User: What is the target, and where does the binder sit?

Expert: It is a DUF1844 domain-containing protein from Actinomycetota, possibly just one domain of it. The site is a mostly helical surface that mixes hydrophobic and polar side chains.

User: The target sequence is MSDEFEYDEDSPEMLSDEDLNALRQAPVDIVVCNHLYHMLQLATIHLADTPPRLAEAQLLIDAVGGVVDATGTRLGQPSELIREALTQIQLAFVRASSGQLPTA

The starting design, a 78-residue minibinder, is SEELKEILRKVLRNPMKHEIKFIRVLLKLRDQGMTKEEAIRILEEVEEEVLRTSGMSPFAIEMNKDFALMNIEGILPN

Folding the sequences together gives this model.
């Protein structure tokens, strides 16, 4: 049976047996890094708001940094992109927080 | 590979929604012998297409490209 037509672009995803098997096979360090990346994306969304939502962004930045520090080298090579993204978002946080400092 | 191009178009637009299928495609391509260099070349081609066609900011696309790179480099061999 061939399925040439795709209906379910917006349906809630249910994990199939194939999806569960893919997650079992995926290197767990990649899966951890994927979740860290999503937290960093959310931090950028908060920083881009007007005014920036600094408390929300700070929590996400701290959570990512905490995982990176705790796992050390166990995140493997994929963590290099996470560390680079974290550095850039920390710089963006400093810029956003500087715009909220009183002028002297 | 057209399968990789199709999933990368989706990942560059919404990586959270397509993460599990992306991992599944990469594992399949790894078993078929695809290298990370080949996949990165395809990613760069798809990135250019998405920049031209999607209306997304270049910053958003760059973040989603970094997500794709993490998975390619973590799953596919040299």
């Amino acid at each position: 049976m061939s399925d040439e037509f795709e209906y379910d672009e917006d349906s809630p995803e249910m994990l199939s047996d194939e999806d569960l098997n893919a997650l079992r096979q995926a290197p767990v360090d990649i899966v951890v890094c994927n979740h860290l990346y999503h937290m960093l994306q959310l931090a950028t969304i908060h920083l881009a708001d007007t005014p920036p939502r600094l408390a929300e962004a700070q929590l996400l930045i701290d959570a990512v940094g905490g995982v990176v520090d705790a796992t050390g080298t166990r995140l493997g090579q994929p963590s290099e992109l996470i560390r680079e993204a974290l550095t850039q978002i920390q710089l963006a946080f400093v810029r956003a927080s500087s715009g909220q400092l009183p002028t002297a | 590979s057209e399968e990789l191009k199709e999933i990368l178009r989706k990942v560059l637009r919404n990586p959270m929604k397509h993460e599990i299928k992306f991992i599944r495609v990469l594992l399949k391509l790894r078993d078929q012998g695809m290298t990370k260099e080949e996949a990165i070349r395809i990613l760069e081609e798809v990135e250019e297409e998405v920049l031209r066609t999607s209306g997304m900011s270049p910053f958003a696309i760059e973040m989603n490209k970094d997500f794709a790179l993490m998975n390619i480099e973590g799953i596919l061999p040299n």

How does it make contact?

Expert: Through its second and fourth helices. All structures and binding outcomes here are computed, and none is measured.

User: What does K17R+R24Q do?

Expert: Predicted binding is about unchanged. In the binder's second helix, position 17 has no stable contact either way, while neutral Gln24 gives up arginine's salt bridges to target Glu18 and Asp19 but still touches Ala22. Those charge pairs seem dispensable, and the starting design remains the current lead.

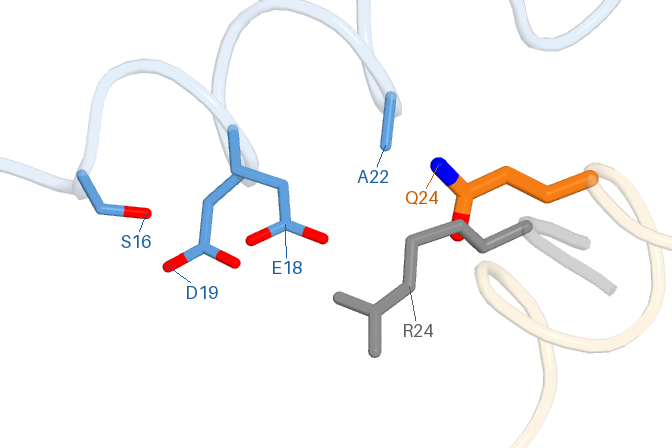
R24Q near target Glu18, Asp19 and Ala22, with the old side chain gray, the new one orange and target residues blue. These views use one predicted model apiece and draw its polar contacts as dashes; the text goes by what most predictions agree on, which may be fewer bonds.

User: How about I20F+G74L?

Expert: This candidate comes out level in the prediction. Binder Phe20 trades target Asp19 for Ala26 and Val31, keeping Leu23, and Leu74 in the fourth helix reaches target Pro78 and Leu81. The binder shifts and loses some polar contacts, perhaps cancelling the added packing. Neither swap is kept.

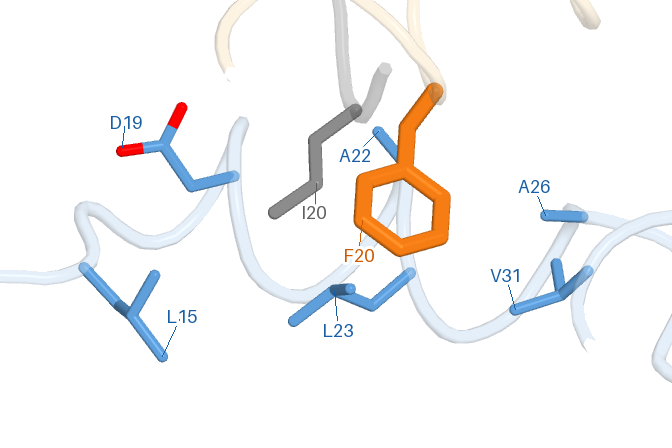
I20F beside target Leu23, Ala26 and Val31.

User: And M70V+I75Y?

Expert: The pair is predicted to boost binding and becomes the current lead. Binder Met70 lay against target Cys33, Tyr37, Leu81 and Ile82, whereas the smaller valine rests on Pro78. Binder Ile75 only grazed target Pro27, but tyrosine's broad ring covers Ala26, Pro27 and Ile30. Binder Phe59 also gains target Gln88 and Ile89. Either swap could be responsible.

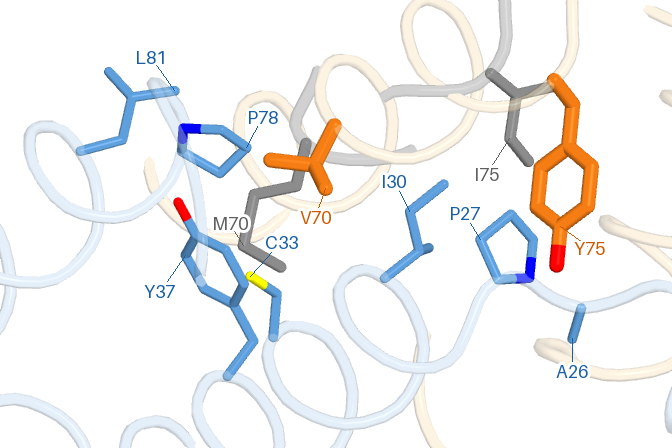
M70V+I75Y among target Ala26, Pro27, Ile30, Tyr37 and Pro78.

User: What happens with R24K+Y75I?

Expert: Predicted binding is much weaker. Binder Lys24 preserves the salt bridge to target Asp19, but Ile75 holds none of tyrosine's contacts. Losing the ring is the likelier cause, since even removing the charge at 24 was tolerated earlier.

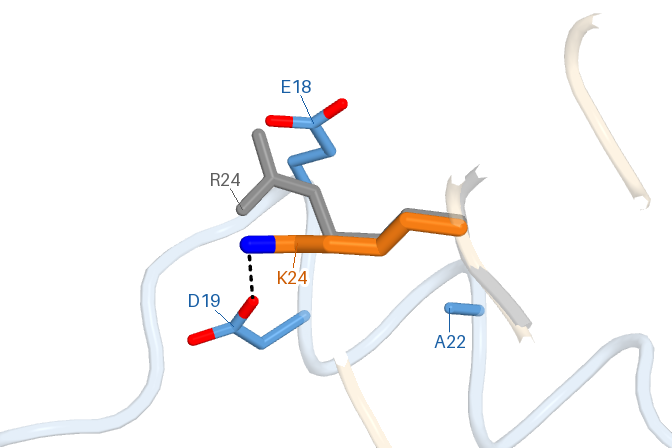
R24K near target Glu18, Asp19 and Ala22.

User: What about E19S+G74D?

Expert: It is expected to hurt badly, and no reliable binding arrangement emerges. Binder Glu19 hydrogen-bonded to target Asn34 and His38, which serine may be too short to reach. Aspartate at 74 would put a charge near the target's hydrophobic Ile30.

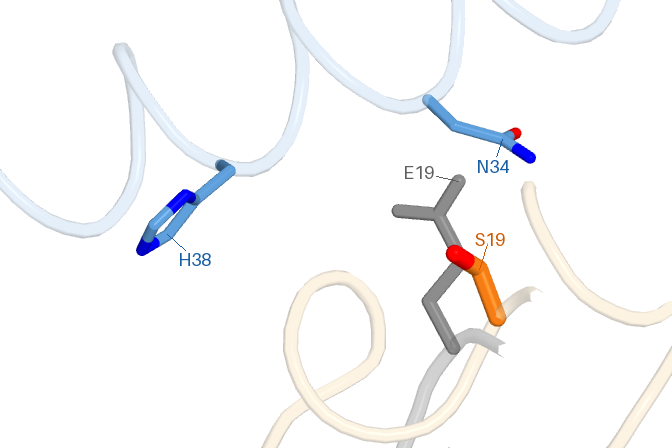
E19S with target Asn34 and His38.

User: How does V70F+G74T fare?

Expert: It falls far behind in the prediction. Binder Phe70 adds target Cys33 and Leu81 to valine's Pro78 contact, and Thr74 settles against Ile30, which glycine only brushed. However, binder Glu19 loses its hydrogen bond to target His38, and contacts with target Gln41 and Gln88 disappear. Extra bulk here may disturb the fit elsewhere.

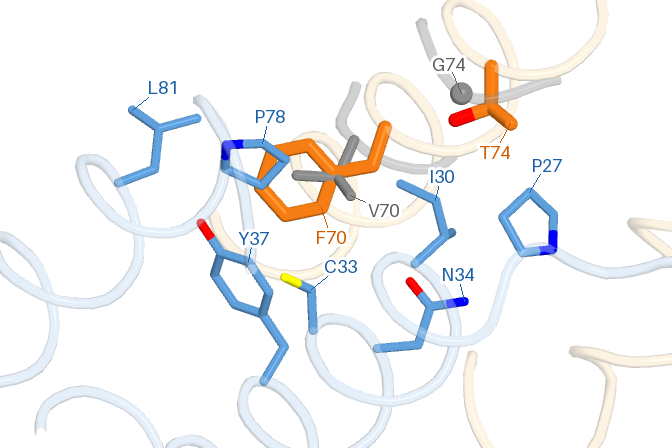
V70F+G74T near target Ile30, Cys33, Pro78 and Leu81.

User: And E19H+Y75S?

Expert: These swaps are predicted to diminish binding. Binder His19 keeps the hydrogen bond to target Asn34 but loses His38, and little Ser75 scarcely reaches Ile30, leaving tyrosine's patch uncovered. The binder also moves, and either loss could contribute.

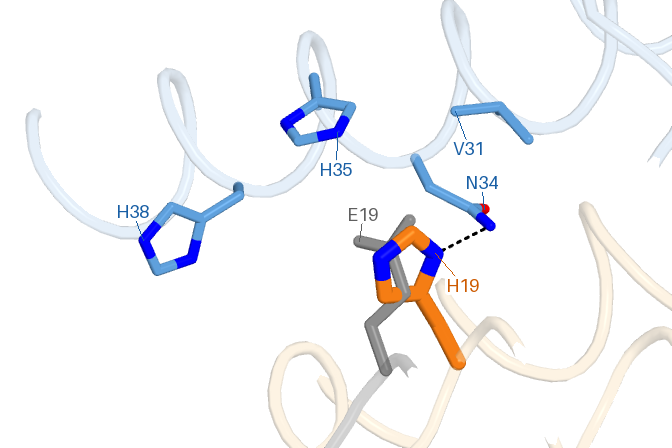
E19H beside target Asn34, His35 and His38.

User: What does G74F+Y75F do?

Expert: Predicted binding drops sharply, with no dependable placement of the binder. Position 75 keeps its ring and loses only a hydroxyl, while 74 gains a whole ring near target Ile30. Crowding is plausible, though the hydroxyl may matter too.

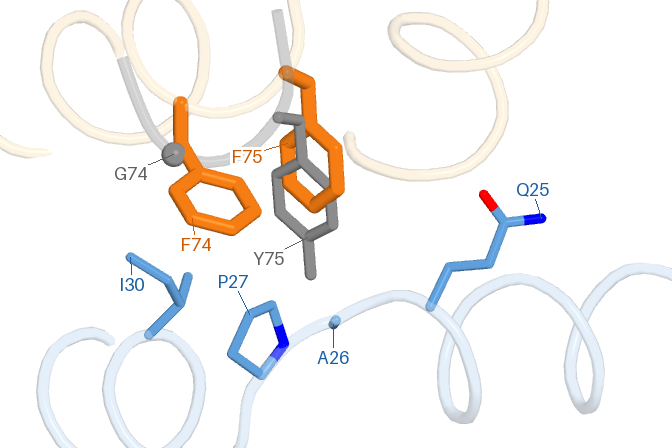
G74F+Y75F near target Ala26, Pro27 and Ile30.

User: How about E19N+L27Q?

Expert: It is expected to make little difference, so the current lead stays. Binder Asn19 loses both of glutamate's hydrogen bonds and only skims target Asn34. Binder Gln27 keeps leucine's contact with target Ala22 and adds a hydrogen bond to its backbone. That may compensate, or Glu19's bonds may not be essential.

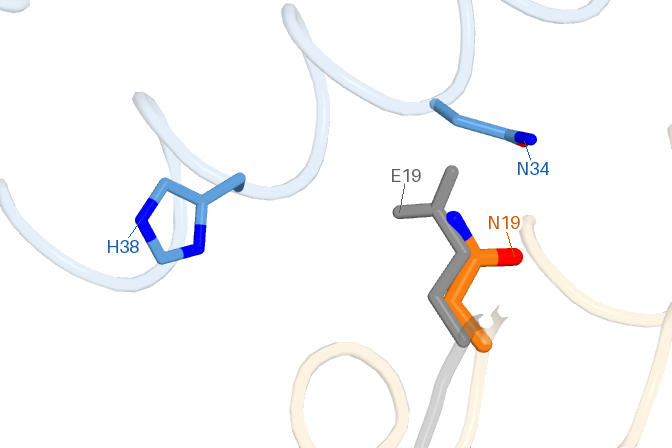
E19N with target Asn34 and His38.

User: What about E19R+V70N?

Expert: This candidate comes out far behind in the prediction, without a trustworthy pose. Arginine reverses the binder's charge facing target Asn34 and His38, and asparagine puts a polar amide where valine met the target's nonpolar Pro78. Either could be costly.

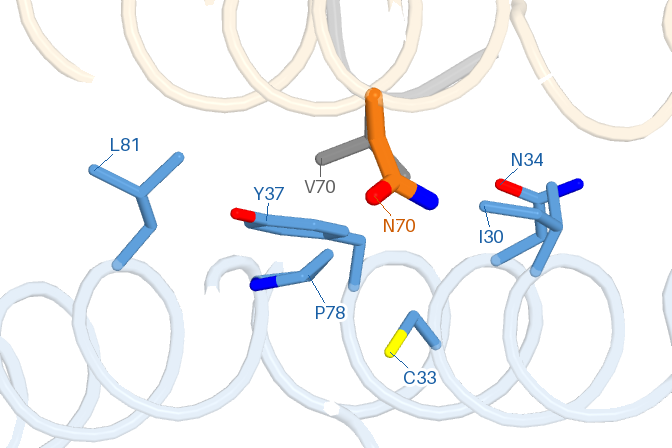
V70N near target Ile30, Pro78 and Leu81.

User: And M16L+F59W?

Expert: Predicted binding is weaker. Binder Leu16 touches target His38 as methionine did, and Trp59 keeps target Gln88 and Ile89 while adding Thr44. The contacts do not explain the decline.

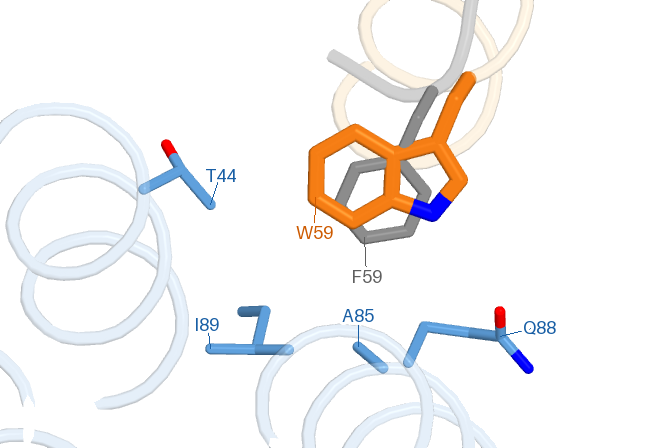
F59W among target Thr44, Gln88 and Ile89.

User: What comes of A60R+F67H?

Expert: It is expected to help, and both swaps join the current lead. In the binder's fourth helix, Arg60 just reaches target Thr44, where alanine had no contact. His67 stays against target Tyr37 like phenylalanine, but now hydrogen-bonds to Asn34. A polar ring plausibly suits that mixed surface, though its effect is not isolated. Binder Phe59 also picks up target Ala85.

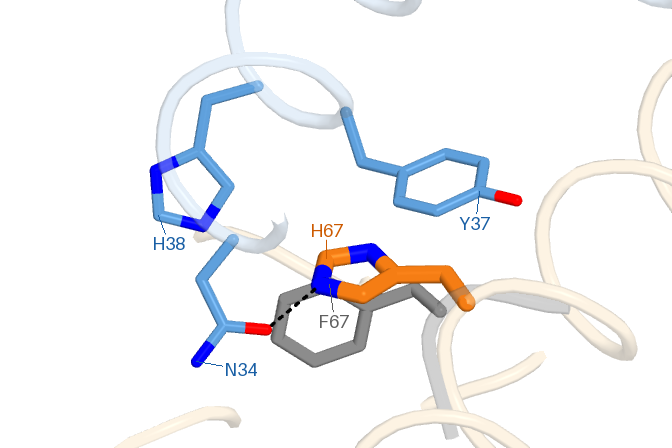
F67H beside target Asn34, Tyr37 and His38.

User: How does H18Q+V70F do?

Expert: It is predicted to diminish binding greatly, leaving the pose uncertain. Binder His18 had no lasting target contact, while Val70 nestled against target Ile30 and Pro78. Phe70 has now appeared in two poor candidates, suggesting that its rigid ring fits badly.

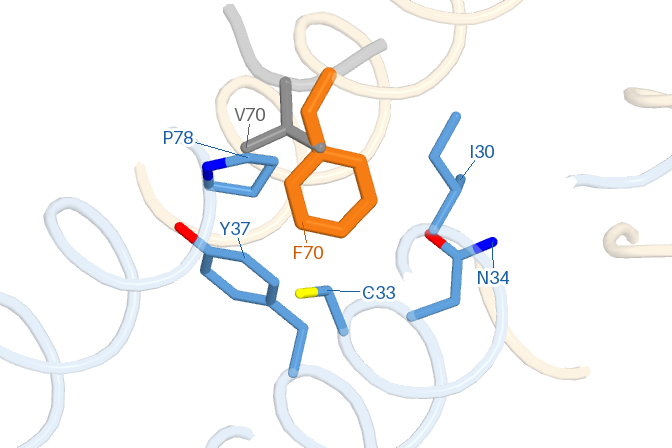
V70F near target Ile30, Cys33 and Pro78.

User: And M63L+G74I?

Expert: Predicted binding is far weaker, and no convincing complex forms. Binder Met63 lay among target Tyr37, Leu40 and Ala85, where branched leucine may fit less easily. Ile74 adds bulk near target Ile30, though leucine at 74 was tolerated in the starting design alongside I20F.

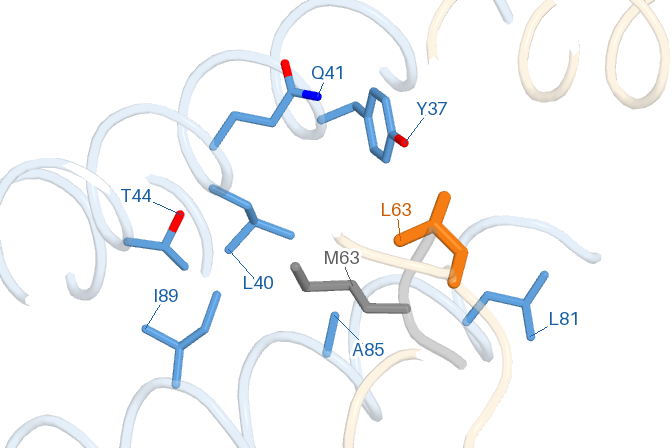
M63L among target Tyr37, Leu40 and Ala85.

User: What about P15V+N71H?

Expert: The pair is expected to hurt considerably. Binder Pro15 rested on target Gln41, and binder Asn71 hydrogen-bonded to target Asn34. Neither replacement holds a stable contact, and the binder adopts a different pose, suggesting that one or both originals help position it.

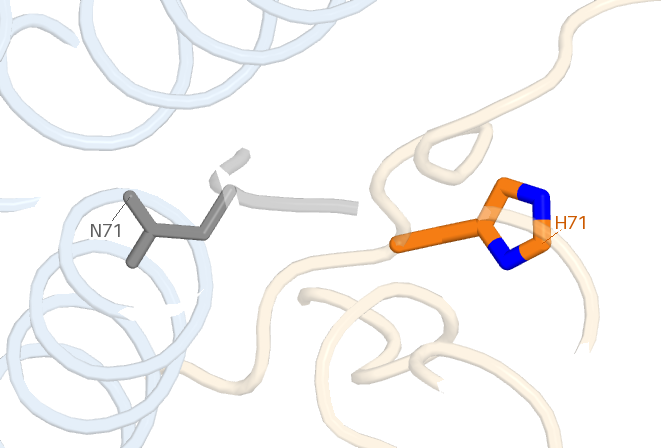
N71H, with the old binder laid onto the new pose and no target residue close enough to draw.

User: How about D66E+E73T?

Expert: It lands well behind in the prediction, by a large margin. Binder Asp66 sat against target Leu81, but the longer glutamate brings its negative charge near target Glu84, so repulsion is a likely cause. Binder position 73 has no steady contact either way, and binder Asn14 loses a hydrogen bond to target Gln41.

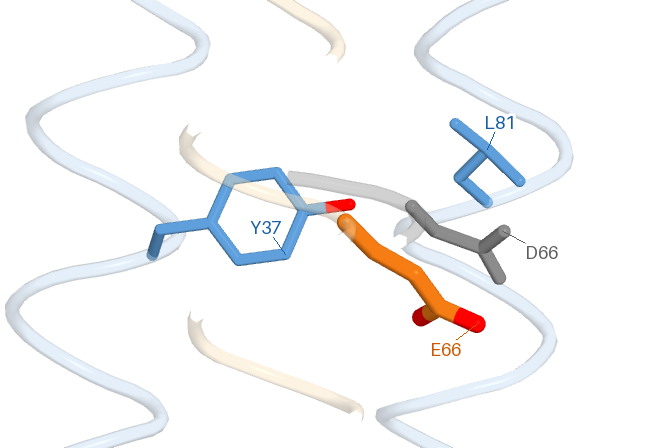
D66E near target Tyr37 and Leu81.

User: And P15N+N71Y?

Expert: Predicted binding weakens severely, with no credible pose. The binder residues that met target Gln41 and Asn34 are again replaced, and tyrosine may be too large to reproduce asparagine's hydrogen bond. Since both positions change together, their effects cannot be separated.

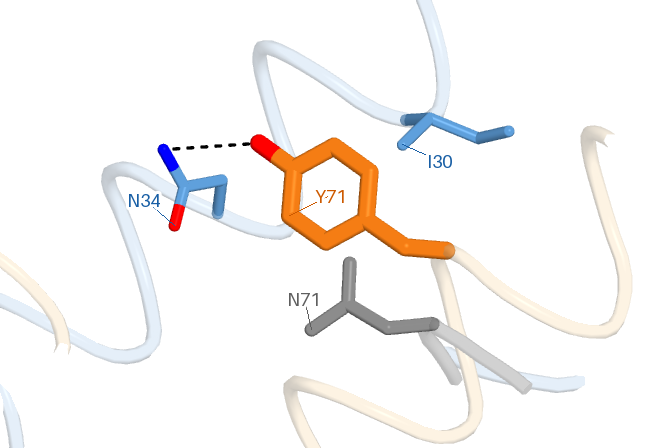
N71Y beside target Ile30 and Asn34.

User: What does I20P+E47Y do?

Expert: It comes out ahead in the prediction and becomes the current lead. Neither position 20, in the binder's second helix, nor 47, in its third, has a steady target contact before or after, and binder Asn14 loses its hydrogen bond to target Gln41. The contacts leave the gain unexplained, although a change in the binder's own shape is possible.

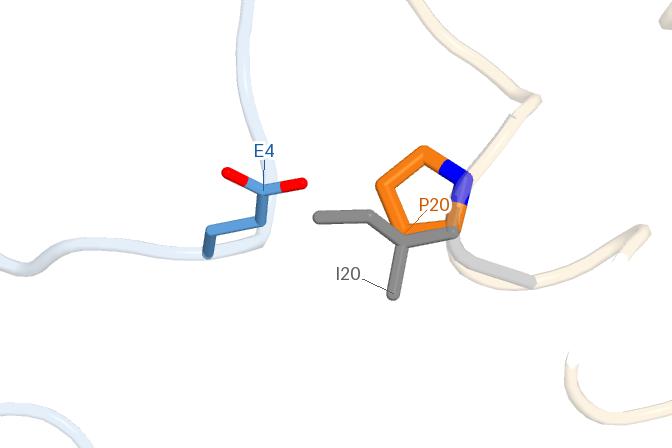
I20P near target Glu4, with the old binder laid onto the new pose.

User: Which design is best overall?

Expert: That one, carrying I20P+E47Y+A60R+F67H+M70V+I75Y. Its predicted binding is much stronger than the starting design's, and its interface is modelled with confidence.

Its sequence is SEELKEILRKVLRNPMKHEPKFIRVLLKLRDQGMTKEEAIRILEEVYEEVLRTSGMSPFRIEMNKDHALVNIEGYLPN

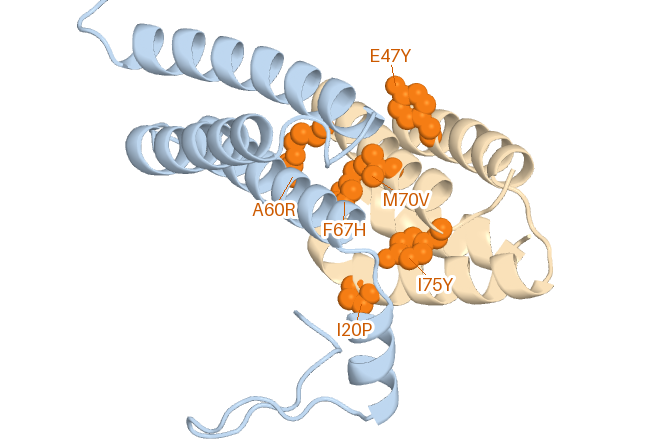
The whole final complex, with the target pale blue, the binder pale orange and side chains that differ from the start as orange spheres.

User: So what does this target want from a binder?

Expert: The predictions favor polar partners for target Asn34, flanked by hydrophobic packing. Binder Glu19, His67 and Asn71 all hydrogen-bond to it, and Glu19 also reaches target His38, although Asn19 was tolerated alongside Gln27.

Along the binder's fourth helix, they favor phenylalanine at 59 against target Ala85, Gln88 and Ile89, flexible methionine at 63 against Tyr37 and Leu40, compact valine at 70 against Pro78, and tyrosine at 75 over Pro27 and Ile30. Binder Arg60 and Asp66 rest on target Thr44 and Leu81, while binder Pro15 and Met16 cover target Gln41, His38 and Leu42.

They disfavor phenylalanine or asparagine at binder position 70, losing Tyr75, replacing Pro15 and Asn71 together, and extending a negative charge from 66 toward target Glu84. Glycine looks safest at 74 once Val70 and Tyr75 are present. Every candidate changes two residues, so these single-position preferences remain inferences.